# A Nanobody Against a DUF3168 Domain-Containing Protein from Kiloniella

Target, DUF3168 domain-containing protein from Kiloniella: MADASWKVQEAIYAKLSADLSVNVYDNVPPEAQAPYVTIGDDTATDDSTKTDDGQQITLTIHAWSDYAGRKEVKELGAQIYASLHKQPLTVTGFDVREIRWVFGDTIREPDGHTYHGVQRFRIFVQG

Starting nanobody: DVQLQASGGGSVQAGGSLRLSCVASQNISSLIWMGWYRQVPGSQRERVALIQGDRITYAGSVEGRFTISRDNAKNSIYLQMNNLKPEDSAVYYCRAFFRQAYWGQGTQVTVSS

Predicted structure:
């Protein structure tokens, strides 16, 4: 099976970068200032049918905010959800069946200043 | 698809004012966010001002001088630009988002010293 995992991450990076109101990073540069969004680790699981190769990729998107309260991180979560949930995603070399939101949460970081949004997606690809 | 039409650019002396307008082809109350970006030749587009819900964000370089506002009845957002400086010269773009981002055509702002 071709390596769909990194191509899916590239496509999601490109889409979020085009759609979101803040910077999106794989690798957060040292000078990065909140708010921003990062693409976390992915996990790929075989989802082949008897006639077609397939994968189920789980990917987590993180929002980081230093706004006083949860408003900014929740606003970013809404952007991430709207950009990805059941929207078209073009991944070179693969047929994307669906990208679906599965889980979200908001966490106040131990520093008391940073809010961390977690949005988890499942992507179903064939090819 | 959302179509956006920006207008109101022009030439002005330093210290002057301009007001940009952006009209959307559909009800802007259904959009998640709208904003203004600008681009100087040879550079990337940079965010100038953004509205999402009741929250407004400005680039530090324009804070206190520019004001973004919204008129749902006219499906429009505006950028009031006061105390303009030569470094504000750029092509200004309206941007909106609902499930994907949309760009308007640019409007040129030129500020002479």
């Amino acid at each position: 099976m071709a390596d769909a995992s990194w191509k899916v991450q590239e496509a999601i990076y490109a889409k979020l970068s085009a759609d979101l109101s803040v910077n999106v990073y794989d690798n957060v540069p040292p000078e990065a200032q909140a708010p921003y969004v990062t693409i976390g680790d992915d996990t790929a699981t075989d989802d082949s049918t008897k006639t077609d190769d397939g994968q189920q990729i789980t990917l987590t998107i993180h929002a980081w905010s230093d706004y006083a309260g949860r408003k900014e991180v929740k606003e970013l979560g809404a952007q991430i959800y709207a950009s990805l949930h059941k929207q078209p995603l073009t991944v070179t070399g693969f047929d994307v069946r669906e990208i679906r939101w599965v889980f979200g949460d908001t966490i106040r970081e131990p520093d008391g200043h940073t809010y961390h949004g977690v949005q988890r997606f499942r992507i179903f690809v064939q090819g | 698809d959302v179509q956006l039409q920006a207008s109101g650019g022009g030439s002005v002396q330093a210290g002057g004012s301009l007001r940009l307008s952006c009209v959307a082809s559909q009800n802007i109350s259904s959009l998640i966010w709208m904003g203004w970006y600008r681009q100087v030749p040879g550079s990337q587009r940079e965010r100038v001002a953004l509205i999402q819900g009741d929250r407004i964000t400005y680039a530090g370089s324009v804070e206190g001088r520019f004001t973004i506002s919204r008129d749902n009845a006219k499906n429009s957002i505006y950028l009031q630009m006061n105390n303009l400086k030569p470094e504000d010269s750029a092509v200004y773009y309206c941007r909106a988002f609902f499930r994907q981002a949309y760009w308007g055509q640019g409007t040129q702002v030129t500020v002479s010293s």

Every structure and every effect on binding described here is computed from models, and none has been tested at the bench. Residues are numbered sequentially along each chain as shown, not by an antibody numbering scheme.

## 1. p.Leu50Ile

The first mutation is p.Leu50Ile, in CDR2 of the nanobody. Leu50 rests against the target's Ser21, a loop residue just after the helix that carries Lys15, Ala18 and Asp19.

If the binder is given p.Leu50Ile, it will likely bind the target better, and the mutation is carried forward into the baseline. Ile50 still packs against Ser21. Around it, the binder's Trp33 gains a hydrogen bond to the backbone of Asp19 and a contact with Leu20, while Arg47 now packs on Ser21. Isoleucine branches closer to the backbone than leucine does, and this change of shape may let the neighbors settle more closely.

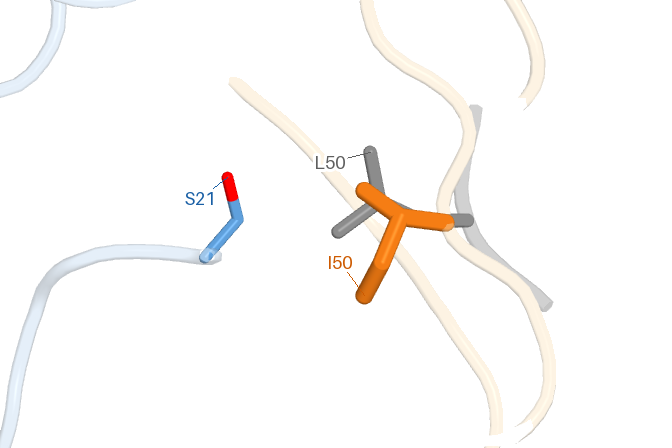
p.Leu50Ile beside the target's Ser21, with the old side chain in gray, the new one in orange and the target's residues in blue. In every panel, a dashed line is a polar contact in that particular model; the text counts only contacts that most of the models share.

## 2. p.Gln52Arg

Also in CDR2, Gln52 faces the helix that carries Glu72, Glu75 and Gln79. Its side chain hydrogen-bonds to the backbone of Glu75 and to Gln79, and packs on both. This round tests p.Gln52Arg.

As for p.Gln52Arg, the binder ends up binding far worse, by prediction, and the baseline stands. The model finds no dependable placement for the variant, so its new contacts cannot be read. Arginine might seem a natural partner for Glu75, but it is longer and bulkier than glutamine, and probably cannot take over the same compact set of contacts.

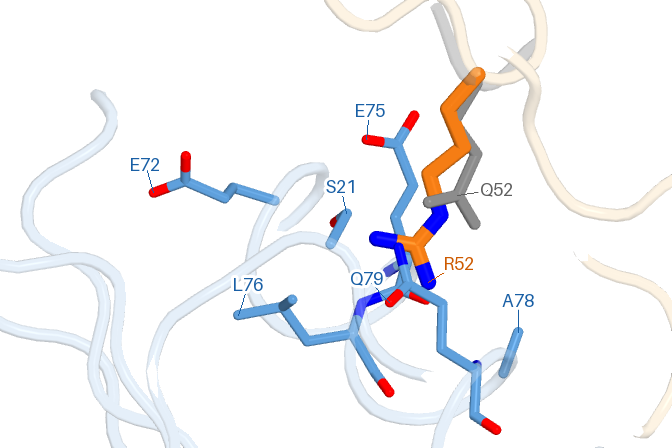
p.Gln52Arg laid onto the baseline's pose, near the target's Glu75 and Gln79.

## 3. p.Arg55Lys

Arg55, at the far end of CDR2, forms salt bridges with two acids of the target, Glu72 and Glu75, and packs on Tyr67. The mutation is p.Arg55Lys, which keeps the positive charge.

In our computational screen, p.Arg55Lys was predicted to weaken binding severely, and it is not kept. Lys55 still reaches Tyr67 and Glu72, with a salt bridge to the latter, but its contact with Glu75 is gone. Lysine's smaller charged group is probably less able than arginine's broad one to serve two acids at once.

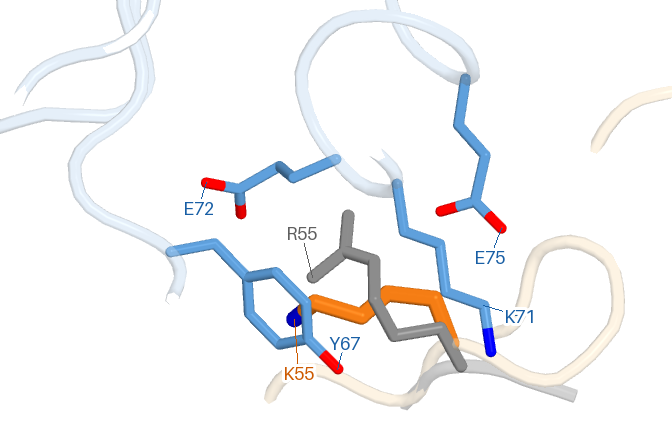
p.Arg55Lys facing the target's Tyr67, Glu72 and Glu75.

## 4. p.Ile50His

This round returns to position 50, where the baseline's Ile50 packs on the target's Ser21. The mutation is p.Ile50His.

If the binder is given p.Ile50His, it will likely bind the target no differently, so the baseline keeps its isoleucine. His50 makes only marginal contact with Ser21 and Gln79. Trp33 loses its hydrogen bond to the backbone of Asp19, and Arg47 loses its packing on Ser21 and its hydrogen bond to the backbone of Val22, while Ala101 comes to pack on Asp19. On contacts alone one would expect a loss, so they do not account for the even result.

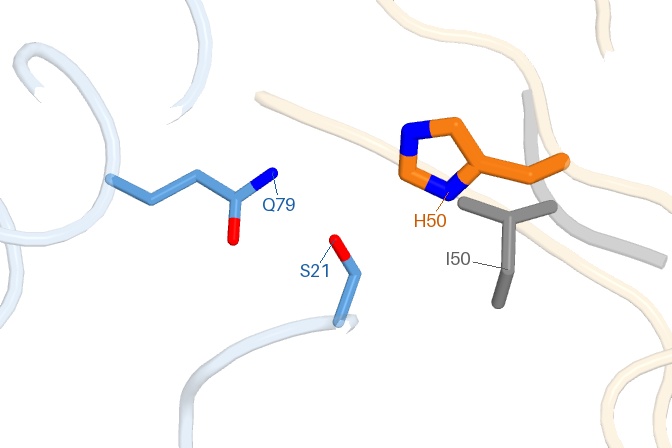
p.Ile50His near the target's Ser21 and Gln79.

## 5. p.Arg99Tyr

Arg99 lies in CDR3. Its backbone hydrogen-bonds to the target's Lys15, while the residue packs on Gln87, in a loop beyond the Gln79 helix. The mutation is p.Arg99Tyr.

As for p.Arg99Tyr, the binder is predicted to end up binding far worse, and the baseline is unchanged. The variant's pose is too uncertain for its contacts to be trusted. A plausible reason is that a rigid aromatic ring cannot follow the path of arginine's long, flexible chain.

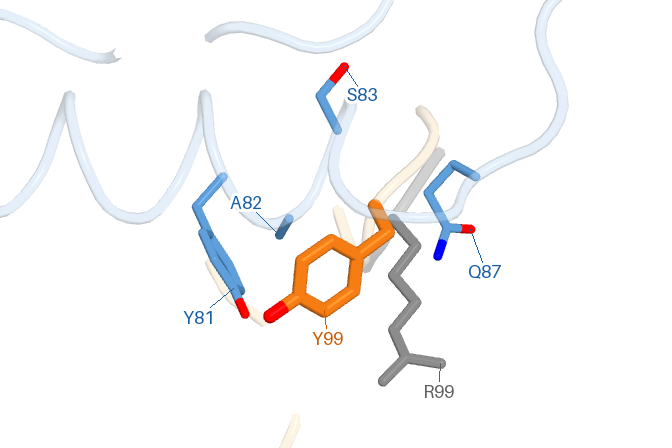
p.Arg99Tyr laid onto the baseline's pose, near the target's Ala82, Ser83 and Gln87.

## 6. p.Phe97Thr

Phe97, in CDR3, packs on four target residues: Asp19 from one helix, and Gln79, Ala82 and Ser83 from the other. Here the mutation is p.Phe97Thr.

In our computational screen, p.Phe97Thr was predicted to weaken binding by a wide margin, and phenylalanine stays. No reliable arrangement emerges for the variant. Threonine is much smaller and has no aromatic ring, so it likely leaves unfilled the space between the helices that phenylalanine occupies.

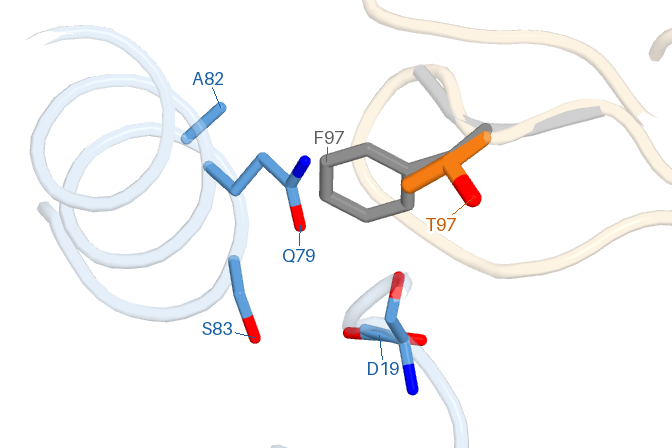
p.Phe97Thr laid onto the baseline's pose, among the target's Asp19, Gln79, Ala82 and Ser83.

## 7. p.Arg99Glu

Position 99 comes up again, with its backbone hydrogen bond to the target's Lys15 and its packing on Gln87. The mutation is p.Arg99Glu, which reverses the charge.

If the binder is given p.Arg99Glu, it will likely bind the target far worse, and the baseline stays as it is. Again the model cannot place the variant with any assurance. An acid near Lys15 might sound attractive, yet the prediction shows no benefit; glutamate is shorter than arginine and probably cannot replace its packing on Gln87.

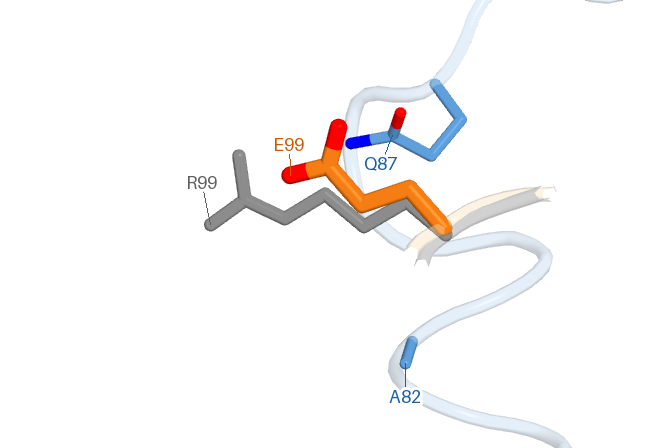
p.Arg99Glu laid onto the baseline's pose, near the target's Ala82 and Gln87.

## 8. p.Phe97Ser

Phe97, packed on Asp19, Gln79, Ala82 and Ser83 of the target, is now replaced by a still smaller residue: p.Phe97Ser.

As for p.Phe97Ser, the binder ends up binding worse in the prediction, and the mutation is dropped. Ser97 only grazes Asp19. Ala101 gains packing on Asp19, but Arg47 loses its contacts with Val22 and Asn23. The likeliest cause is the loss of the large aromatic surface, though nothing in the contacts explains why serine fares less badly than threonine.

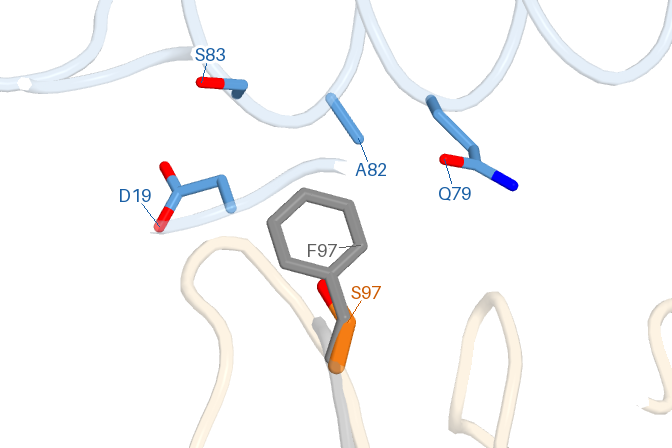
p.Phe97Ser among the target's Asp19, Gln79, Ala82 and Ser83.

## 9. p.Gln52Tyr

Gln52 still holds its hydrogen bonds to Gln79 and to the backbone of Glu75 on the target. The mutation in this round is p.Gln52Tyr.

In our computational screen, p.Gln52Tyr was predicted to weaken binding greatly, so glutamine remains. The variant has no trustworthy pose. Tyrosine is polar at its tip, but its bulky ring probably does not fit where the slim glutamine side chain lies.

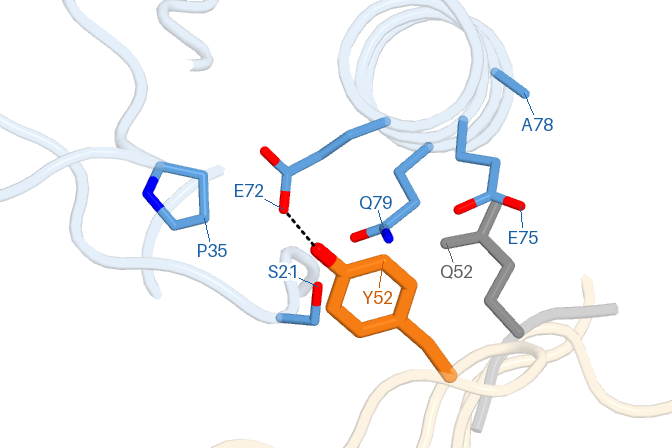
p.Gln52Tyr near the target's Glu75, Ala78 and Gln79.

## 10. p.Gln52Glu

The next mutation, p.Gln52Glu, barely alters the size of the side chain but gives it a negative charge, at the spot where Gln52 meets Glu75 and Gln79 of the target.

If the binder is given p.Gln52Glu, it will likely bind the target far worse, and the baseline is retained. Once more, the model offers no firm placement from which to read contacts. Since the shape is nearly the same, repulsion between the new acid and the target's Glu75 is the probable reason.

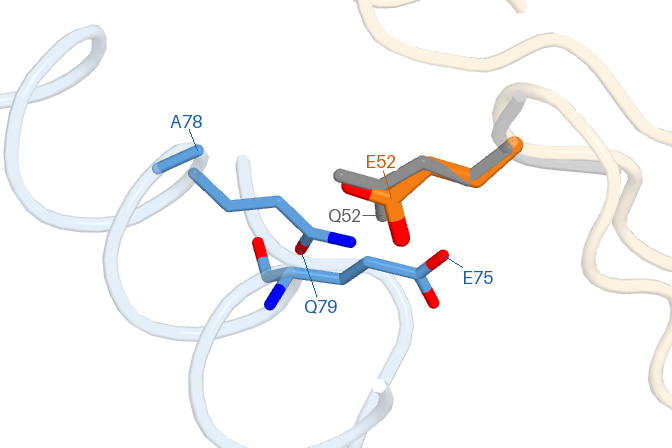
p.Gln52Glu laid onto the baseline's pose, near the target's Glu75, Ala78 and Gln79.

## 11. p.Arg95Pro

Arg95 lies near the start of CDR3, where its side chain hydrogen-bonds to the backbone of Ala18 on the target's first helix. The mutation is p.Arg95Pro.

As for p.Arg95Pro, the binder ends up binding far better, by prediction, and proline joins isoleucine 50 in the baseline. Pro95 has no lasting contact with the target, and the hydrogen bond to Ala18 disappears. Elsewhere, Asp54 gives up a salt bridge with Lys71 but also moves away from the like charge of Glu75. These contacts do not explain so large a gain. Proline restricts the backbone, so it may hold CDR3 in a shape suited to binding.

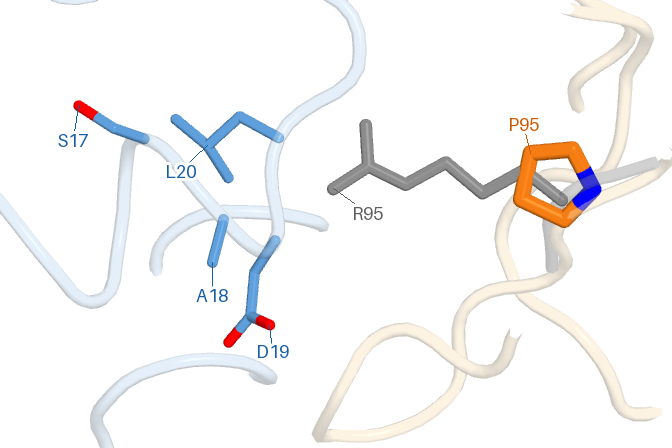
p.Arg95Pro near the target's Ala18 and Asp19.

## 12. p.Phe97Asn

With Pro95 now in place, Phe97 keeps its packing on the target's Asp19, Gln79, Ala82 and Ser83. The mutation is p.Phe97Asn.

In our computational screen, p.Phe97Asn was predicted to weaken binding drastically, and it is rejected. Asn97 forms a hydrogen bond to the backbone of Asp19, and both Ile32 and Trp33 gain packing, on Ala82 and Asp19 respectively. Against that, Arg99 loses its contacts with Lys15 and Gln87. One polar bond apparently cannot make up for the missing aromatic ring.

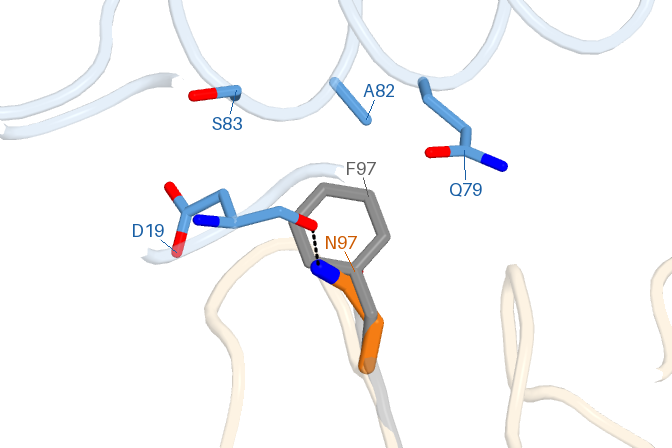
p.Phe97Asn among the target's Asp19, Gln79, Ala82 and Ser83.

## 13. p.Ala101Asp

Ala101, toward the end of CDR3, hydrogen-bonds through its backbone to the target's Asp19. The mutation is p.Ala101Asp.

If the binder is given p.Ala101Asp, it will likely bind the target far worse, and alanine stays. The variant cannot be placed reliably. The mutation sets one acid next to another, and repulsion between the binder's Asp101 and the target's Asp19 is the likely cause.

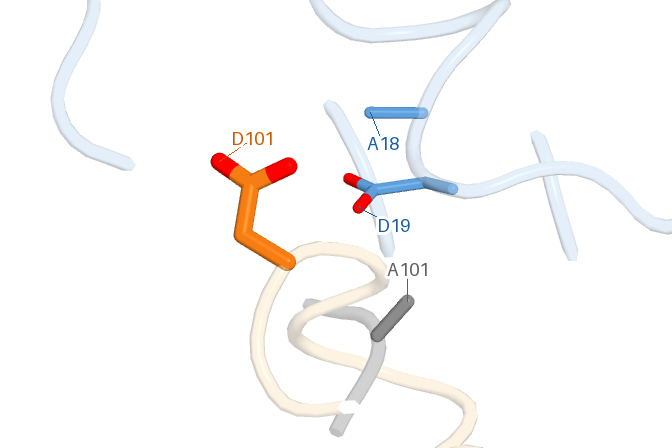
p.Ala101Asp laid onto the baseline's pose, near the target's Ala18 and Asp19.

## 14. p.Arg99Gly

At position 99, p.Arg99Gly removes the side chain altogether from a residue that packs on the target's Gln87 and bonds to Lys15 through its backbone.

As for p.Arg99Gly, the binder is predicted to end up binding worse, and the baseline does not change. Gly99 lies close to Lys15, Asp19, Ala82, Ser83 and Gln87 but makes only faint contact with them. Asp54 regains its salt bridge with Lys71, and with it the nearness to Glu75. Losing arginine's bulk probably costs binding, though less than putting an ill-suited side chain there.

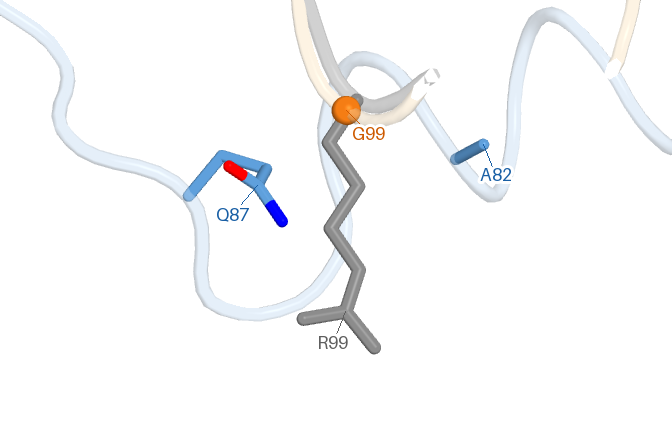
p.Arg99Gly near the target's Ala82 and Gln87.

## 15. p.Arg55Lys, with Pro95 present

An earlier mutation, p.Arg55Lys, is tried again, this time on the baseline that carries Pro95. Arg55 still bridges Glu72 and Glu75 of the target and packs on Tyr67.

In our computational screen, p.Arg55Lys was predicted to weaken binding heavily here too, and arginine is kept. Lys55 now packs on all three target residues, but its salt bridge is with Glu72 alone. The missing second salt bridge is the likely weakness, as it was before proline arrived.

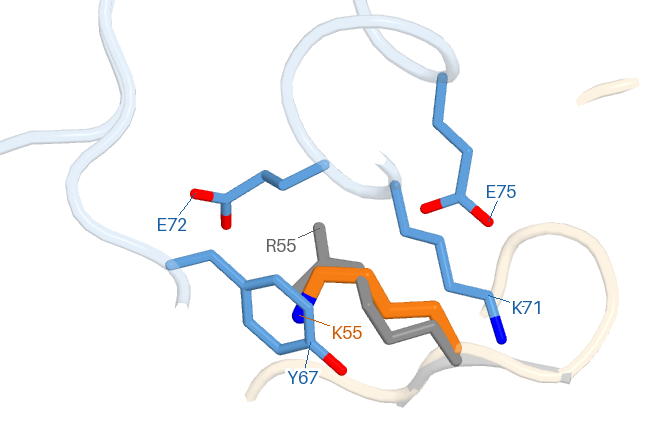
p.Arg55Lys on the Pro95 baseline, facing the target's Tyr67, Glu72 and Glu75.

## 16. p.Arg55Tyr

The same position now receives an uncharged aromatic residue, p.Arg55Tyr, in place of the arginine that pairs with Glu72 and Glu75.

If the binder is given p.Arg55Tyr, it will likely bind the target worse, and the mutation is set aside. Tyr55 packs on Tyr67 and Glu72 and hydrogen-bonds to Glu72, but no longer touches Glu75. Losing the positive charge between two acids probably matters, yet charge cannot be the whole story, since lysine keeps it and is predicted to do worse still.

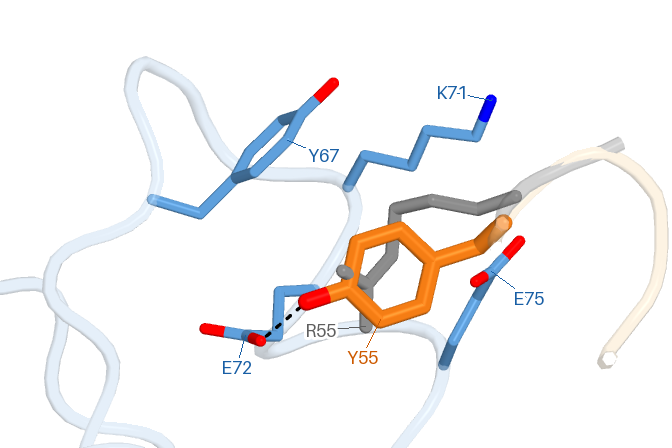
p.Arg55Tyr facing the target's Tyr67, Glu72 and Glu75.

## 17. p.Arg99Phe

The mutation p.Arg99Phe places a wholly nonpolar ring where Arg99 packs on the target's Gln87 and its backbone bonds to Lys15.

As for p.Arg99Phe, the binder ends up binding far worse, by prediction, and arginine holds its place. The pose is again unreliable. Like tyrosine, phenylalanine is rigid and broad, and probably cannot lie along Gln87 as arginine does.

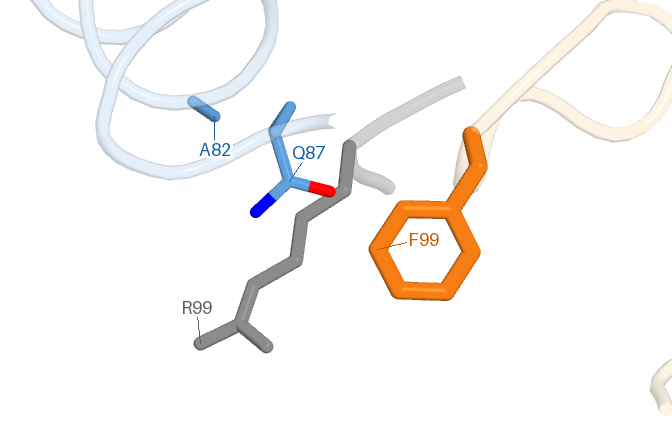
p.Arg99Phe laid onto the baseline's pose, near the target's Ala82 and Gln87.

## 18. p.Ile32Tyr

Ile32, in CDR1, sits at the margin of the interface, in light contact with the target's Ala78, Gln79 and Ala82. The mutation is p.Ile32Tyr.

In our computational screen, p.Ile32Tyr was predicted to weaken binding strongly, and isoleucine remains. The model reaches no settled pose. Tyrosine is considerably larger, and there may be no room for it against this helix.

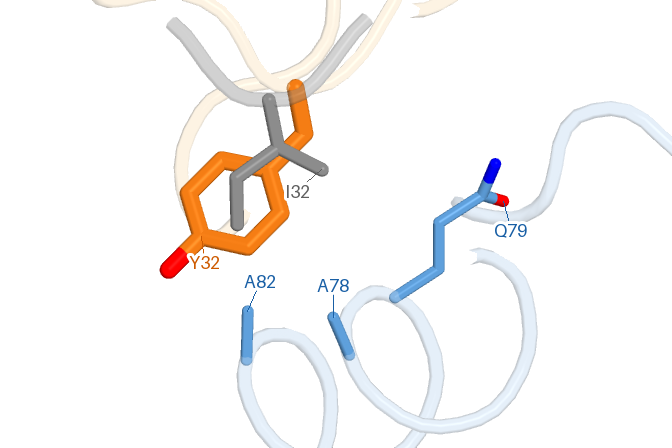
p.Ile32Tyr near the target's Ala78, Gln79 and Ala82.

## 19. p.Ile50Leu

The mutation p.Ile50Leu restores the original residue at position 50, now with Pro95 present. Ile50 packs on the target's Ser21.

If the binder is given p.Ile50Leu, it will likely bind the target worse, so isoleucine is kept. Leu50 still packs on Ser21, and Asp54 gains a salt bridge with Lys71, but Arg47 loses its packing on Ser21 and Val22 and its hydrogen bond to Asn23. As in the first round, the difference probably lies in side-chain shape and its effect on the neighbors.

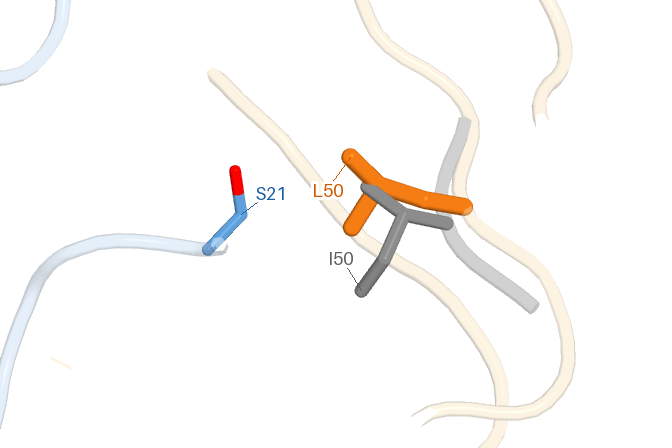
p.Ile50Leu beside the target's Ser21.

## The final design

The best design overall carries two mutations, p.Leu50Ile and p.Arg95Pro, and is predicted to bind far better than the starting nanobody.

Final nanobody: DVQLQASGGGSVQAGGSLRLSCVASQNISSLIWMGWYRQVPGSQRERVAIIQGDRITYAGSVEGRFTISRDNAKNSIYLQMNNLKPEDSAVYYCPAFFRQAYWGQGTQVTVSS

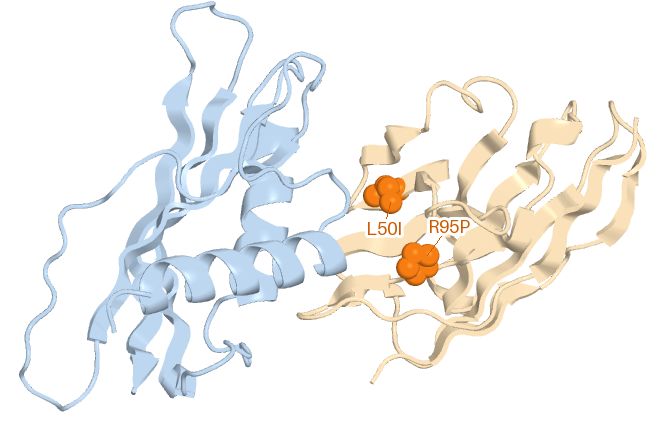
The whole final complex, with the target in pale blue, the nanobody in pale orange, and the side chains of Ile50 and Pro95 as orange spheres.

## What this target wants from a binder

The predictions favor a nanobody that fills the space between two target helices and pairs precisely with the acids along one of them. At position 97 they favor a large aromatic: phenylalanine spans Asp19, Gln79, Ala82 and Ser83, and threonine, serine and asparagine all fall short. At position 55 they favor arginine, which engages Glu72 and Glu75 together; neither lysine's charge nor tyrosine's ring is an adequate substitute.

Position 52 calls for a neutral side chain with the length and shape of glutamine. Arginine, tyrosine and glutamate all fail there, so neither added charge nor added bulk is advisable beside Glu75. Position 99 favors arginine, with its long, flexible chain along Gln87; aromatic rings and an acid are predicted to be more harmful than glycine. Position 101 is best left small and uncharged, because an acid there meets Asp19, and position 32 does not appear to tolerate tyrosine.

Position 50 favors isoleucine over leucine beside Ser21, with or without Pro95, although histidine is predicted to do about as well as isoleucine in the one background where it is tried. Proline at position 95 brings the largest predicted gain without touching the target steadily. The lesson is tentative, since loop stiffening is only an inference, but a residue can apparently matter for how it shapes the binder as well as for what it touches.